Scientist: What is the target?

Colleague: A thioredoxin from Streptococcus iniae. The site spans helix residues and neighbouring loops.

Scientist: The target sequence is: MSIEAIFQAFTPVNMDQMETLLQKEELILFVGRLSCPYCRKFAPKLQQASLSQKKEVYFLDSEDLAYFDDIQAFRHQFGMTTVPALLVKHQGSLDLVCDSSMTLSEIEKRLAI

The starting binder, a nanobody numbered sequentially along its chain, is: QVQLQESGGGLVQAGGSLRLSCAASGRTDGISIMAWFRQTPGKEREFVAAIYLETGRLLYADSVKGRLTISRGNAKNTVSLQMNVLKPDDTAVYYCAALEYLDSSHAAYWGQGTQVTVSS

Here is the predicted structure of the unmutated complex.
């Protein structure tokens, strides 16, 4: 599977949808961009974890210029200093990791909530 | 570490044309995208057009397709925005932006802006 197909397997969202998305009880959000080497290293592991844990992963393109200012404000609000960023919400609890070097097993544990 | 200088703004009648220019200086070797944004008082800053410097790929906001054209300028690290068939709604401060393309981070550098005023 090409790297482009891996990114396309995630559910895309934009900043117009983000307030509604953040109200969900459960949320798994990947923030990144296709052109980022660290995101390209991370995304295959995230997709595999999504399939093995049967969890939907939403994707926000950090390079979406139409929403540039909104994305910067969102990332600042949640402390997303780098990409890839993985935001996991479970029963009102939020967990953020900005670490492309996470192993598949570490990612699976975070999704298995 | 990147400085941007816009020029070419001014007053023009509806239906007229302007050409904006932006020159980047400083540490420009990490810049991957040069773009134009615009802002009117009381509104959020709006994306207009971008060029991906490595590939030459062009991207436009739907509101400006067919009327505004981004291109490389005459000098290195220069981009232009050709603005045709201008409308009063195009009145705004136009900002040049340079987007740095680093592995895990993304920095934006902004010019001071140039005013474009389109009179009816």

How do they meet?

Colleague: All structures and outcomes here are computed, not measured. Binder F37, L99, A108 and W110 surround target F68. Binder F47 rests on target L65 and A66, and binder R45 forms a salt bridge with target D69. The binder's CDR3 loop, where the mutations fall, reaches target R33, Y38, T82 and V83.

Scientist: Does S105A weaken or strengthen the association?

Colleague: Neither, in the prediction, so it is not kept. The serine only grazes target R33, and alanine has no steady contact. The pose shifts, trading contacts with target Y38, T82 and V83 for others with E63, F68 and R75.

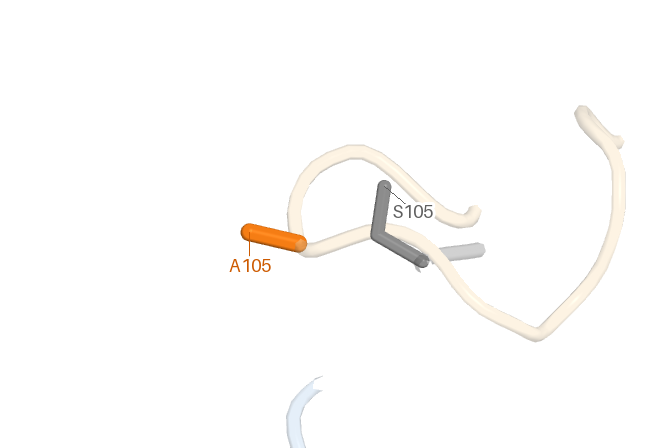
S105A, old binder overlaid on the new pose, with the old side chain gray, the new orange, and no target residue (blue elsewhere) close enough to draw. Dashes in these pictures mark polar contacts in a single prediction; a bond that most other predictions lack is treated as absent in the text.

Scientist: Is binding lower or higher after L99Y?

Colleague: Predicted binding is far lower. Leucine packs against target F68, whereas tyrosine yields no reliable pose. Its larger, hydroxyl-bearing ring may not fit there.

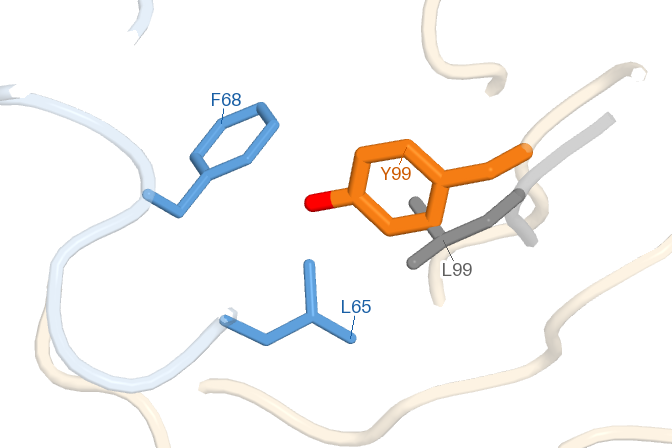
L99Y with target L65 and F68.

Scientist: Is Y101Q a downgrade from the incumbent?

Colleague: No, a predicted lateral move, so tyrosine stays. Glutamine still lies against target R33, although binder S104 loses its backbone hydrogen bond to target V83.

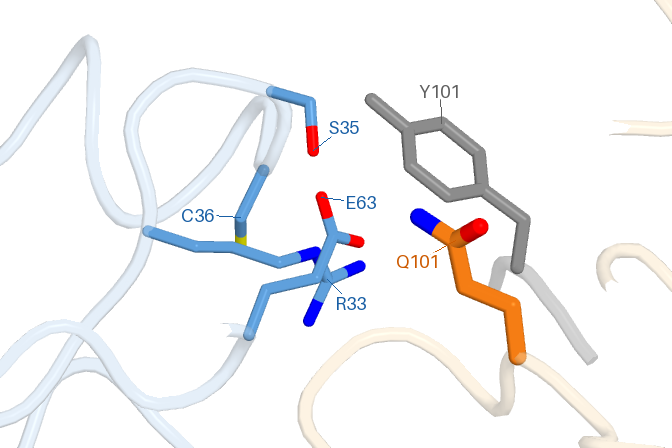
Y101Q with target R33, S35, C36 and E63.

Scientist: Is it true that S104G binds more poorly?

Colleague: No, it is predicted to bind far more strongly and becomes the incumbent. Glycine gives up serine's packing on target T82 but keeps the backbone bond to V83, while binder H106 gains packing and a hydrogen bond with target Q72. Glycine's backbone freedom may let the loop settle better.

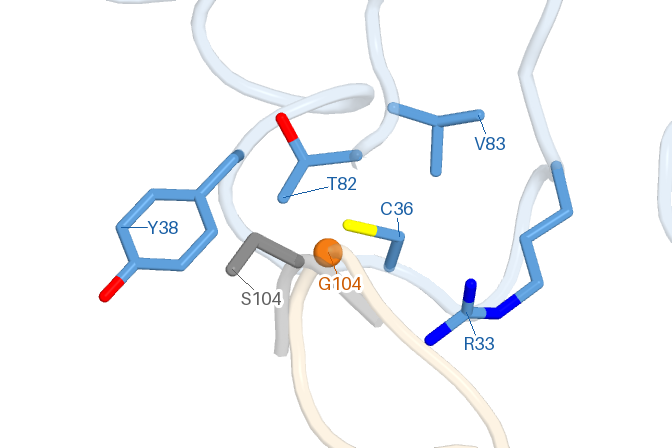
S104G with target R33, Y38, T82 and V83.

Scientist: Does H106Y loosen or tighten that complex?

Colleague: It loosens the modelled complex. Histidine hydrogen-bonds to target Q72 and R75. Tyrosine keeps Q72 and reaches F68 but loses R75, and binder D103's backbone bond to target R33 goes too. The larger ring may displace the loop.

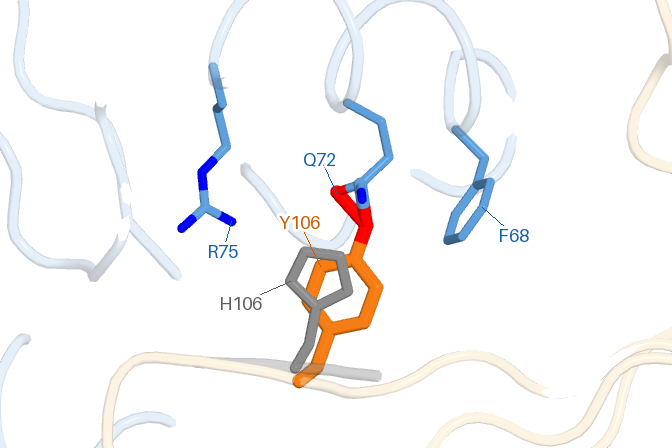
H106Y with target F68, Q72 and R75.

Scientist: Is affinity lower or higher with S105E?

Colleague: Essentially the same, as computed, so serine stays. It only brushes target R33 and T81, and glutamate's packing on T82 brings no evident benefit.

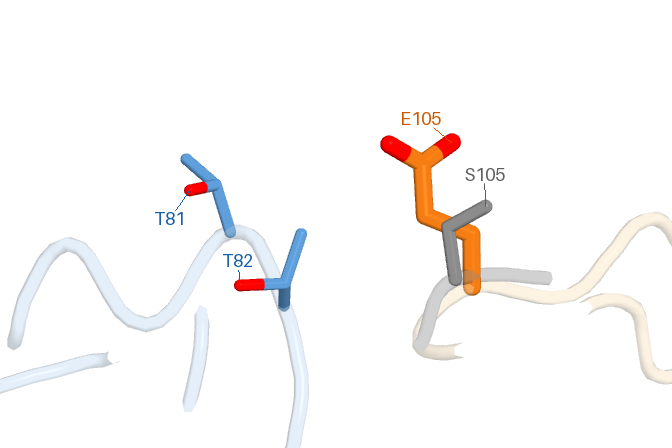
S105E with target T81 and T82.

Scientist: Should L102E with H106Y count as a downgrade?

Colleague: Yes, a large predicted one. Leucine grazes target R33, and glutamate finds no steady partner despite that nearby positive charge. Tyrosine 106 sits at target E63 instead of Q72 and R75, and the backbone bond to R33 disappears. H106Y alone fares less badly, suggesting that glutamate adds harm in this pairing.

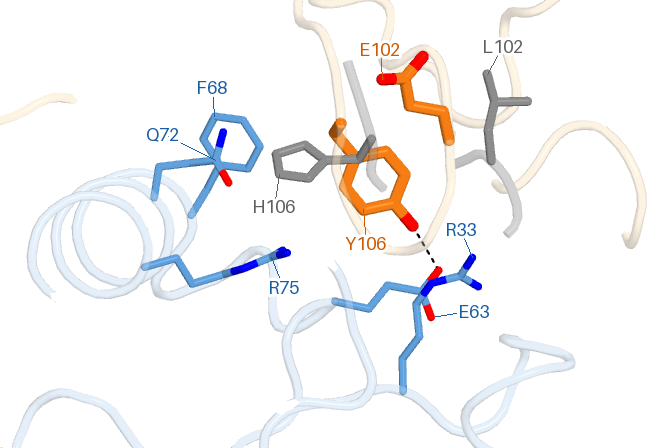
L102E and H106Y with target R33, E63, Q72 and R75.

Scientist: Does Y101Q bind more poorly now that G104 is present?

Colleague: Yes, far more poorly in the prediction. Tyrosine here packs on target R33 and E63, glutamine only on R33. Binder H106 leaves target Q72 for R33 and E63, and D103's backbone bond to R33 is lost. The ring seems to brace this loop arrangement, so a once-neutral mutation becomes costly.

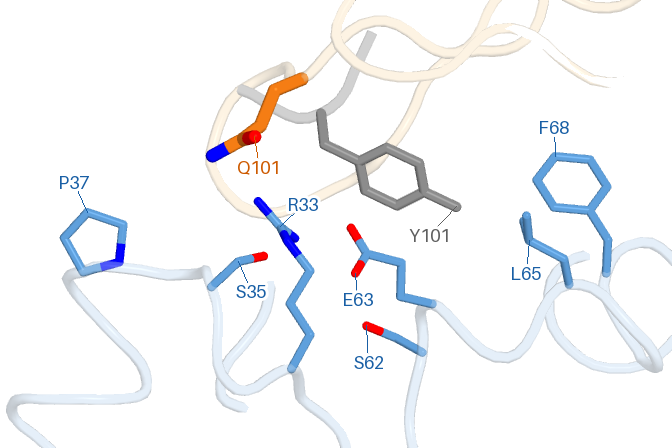
Y101Q with target R33, S62 and E63.

Scientist: Do L99G and S105N together weaken or strengthen the association?

Colleague: They greatly weaken the predicted association, leaving no dependable pose. Glycine removes the side chain that meets target F68, a plausible cause, but asparagine's share cannot be separated.

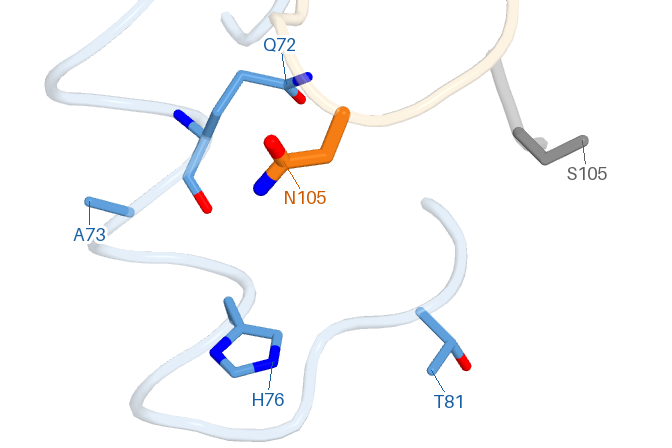
S105N from the double mutant, overlaid on the earlier pose, with target Q72, H76 and T81.

Scientist: Where does A108G leave binding, lower or higher?

Colleague: Far lower, by prediction. Alanine's methyl packs on target F68, which glycine hardly reaches. The loop also loses hydrogen bonds to target R33, V83 and Q72, so that small contact may anchor much of CDR3.

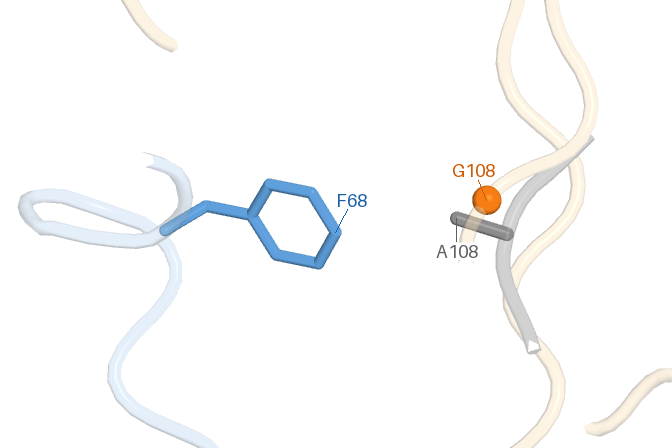
A108G with target F68.

Scientist: Would S105W be a downgrade?

Colleague: Yes, a severe one in the model. Unlike serine, tryptophan packs on target Q72, R75, H76 and T81 and hydrogen-bonds to T81's backbone. Binder G104 gains a bond to target R75, but the loop loses its R33 and V83 bonds and its Y38 packing. The bulk apparently pulls it away from more valuable contacts.

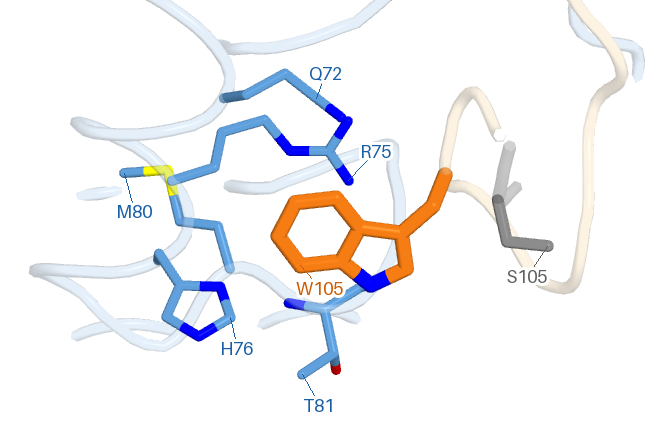
S105W with target Q72, R75, H76 and T81.

Scientist: Is L99Y a poorer binder than the G104 incumbent?

Colleague: Yes, it is expected to be much poorer. Leucine's contact with target F68 again gives way to no trustworthy pose, so G104 does not rescue tyrosine.

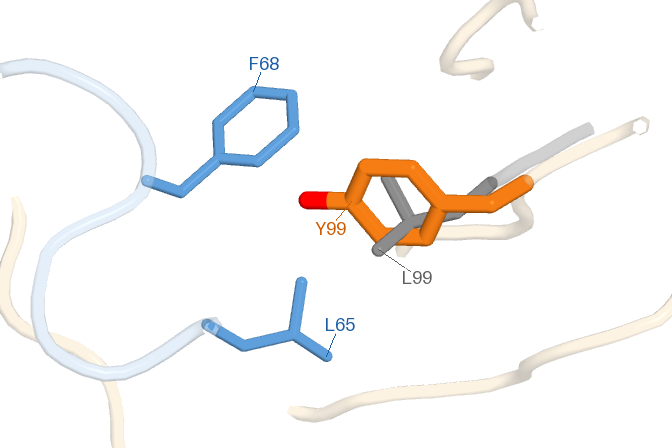
L99Y beside target L65 and F68.

Scientist: Does L99F with Y101V weaken or strengthen binding?

Colleague: The pair sharply weakens computed binding. Phenylalanine keeps target F68 and adds L65, but valine scarcely reaches R33 and E63, where tyrosine packs. Binder H106 moves from target Q72 to E63, and the R33 backbone bond goes. This resembles Y101Q in the same incumbent, though neither mutation is isolated.

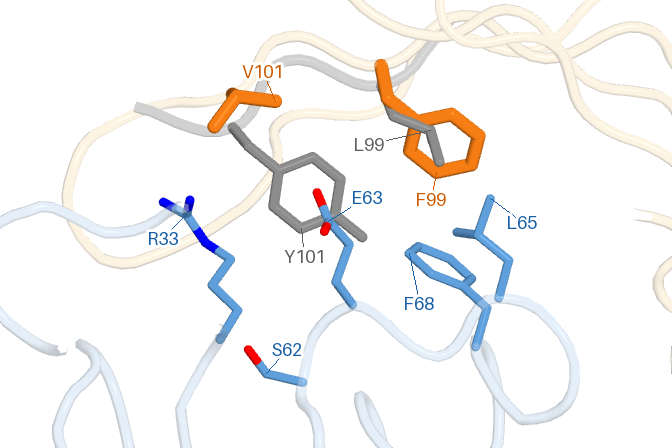
L99F and Y101V with target R33, E63, L65 and F68.

Scientist: Is binding lower or higher after D103G?

Colleague: Higher, as predicted, making this step the new incumbent. Aspartate's packing on target Y38 goes, but the bond to R33 needs only backbone and survives. Binder Y52, in CDR2, gains a hydrogen bond to target E63. Shedding a charged side chain may let the binder seat more comfortably.

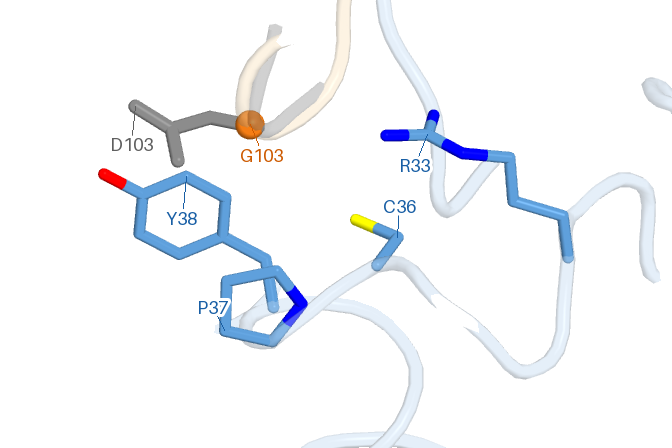
D103G with target R33, P37 and Y38.

Scientist: Is L99I with H106V a downgrade from that?

Colleague: No, a predicted upgrade, and both are carried forward. Isoleucine retains leucine's packing on target F68. Valine gives up histidine's hydrogen bond to target R75 and joins the cluster around F68. Binder G104's backbone now bonds to R75, and binder I33 packs on target L65. Compact hydrophobic side chains plausibly suit F68's ring, but neither mutation can take sole credit.

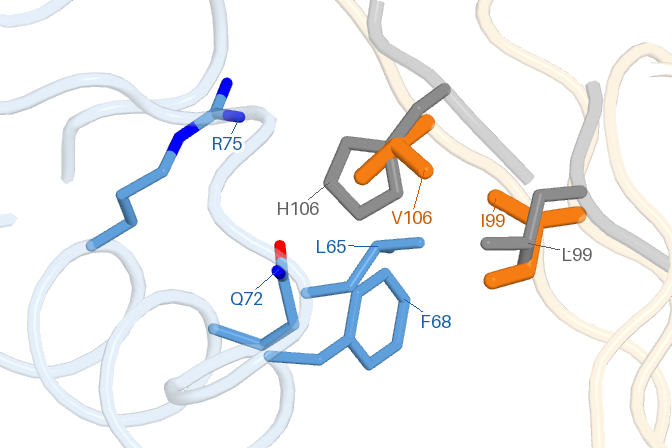
L99I and H106V with target L65, F68, Q72 and R75.

Scientist: Is it true that G104E binds more poorly than this incumbent?

Colleague: Yes, far more poorly in the model. Glutamate packs on target Y38 and T82 and keeps the V83 backbone bond, but loses glycine's bond to R75. A side chain here may restrict the backbone's shape.

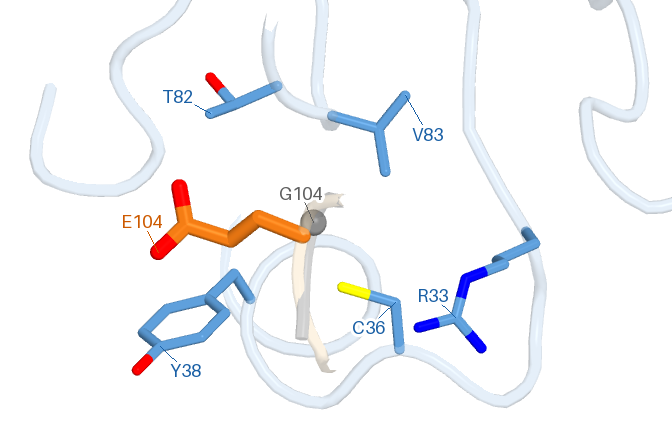
G104E with target Y38, T82 and V83.

Scientist: Does L102F with G104R weaken or strengthen the association?

Colleague: It greatly weakens the predicted association. Phenylalanine, like leucine, only skims target R33. Arginine packs on target Y38, T82 and V83 and keeps the V83 bond, but again the R75 bond is lost. That fits a preference for glycine regardless of charge, although L102F may contribute.

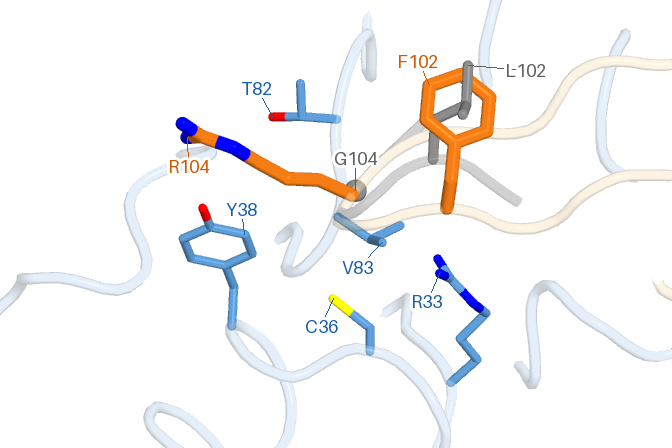
L102F and G104R with target R33, Y38, T82 and V83.

Scientist: Which design is best overall?

Colleague: The one carrying L99I, D103G, S104G and H106V. It is predicted to bind far better than the start, with a confidently modelled interface.

Its sequence is: QVQLQESGGGLVQAGGSLRLSCAASGRTDGISIMAWFRQTPGKEREFVAAIYLETGRLLYADSVKGRLTISRGNAKNTVSLQMNVLKPDDTAVYYCAAIEYLGGSVAAYWGQGTQVTVSS

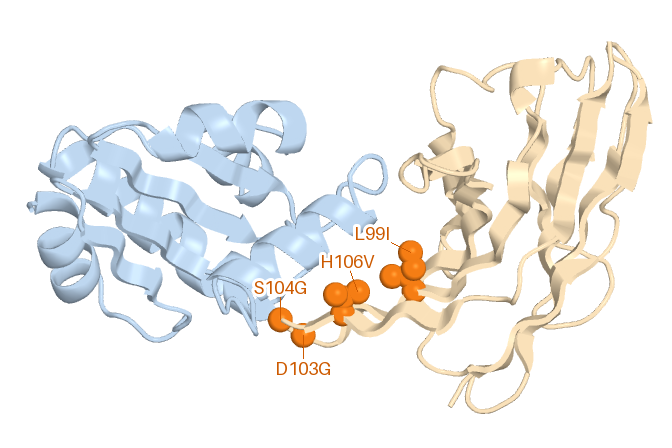
The final complex, target pale blue and binder pale orange, with side chains that differ from the start as orange spheres.

Scientist: So what does this target want from a binder?

Colleague: The predictions favor a hydrophobic cluster around target F68: compact aliphatic side chains at binder 99, 106 and 108, alongside framework F37 and W110. They favor glycine at binder 103 and 104, whose backbones bond to target R33, R75 and V83, and tyrosine at 101, against target R33 and E63. Binder I33, F47, R45 and Y52 complete the modelled interface, though no step tests them.

They disfavor tyrosine at binder 99 or 106, glycine at 108, shrinking Y101 once G104 is present, and adding a side chain at 104. Position 105 accepts alanine or glutamate but not tryptophan. Extra side-chain contacts tend not to pay when they cost the loop its backbone hydrogen bonds.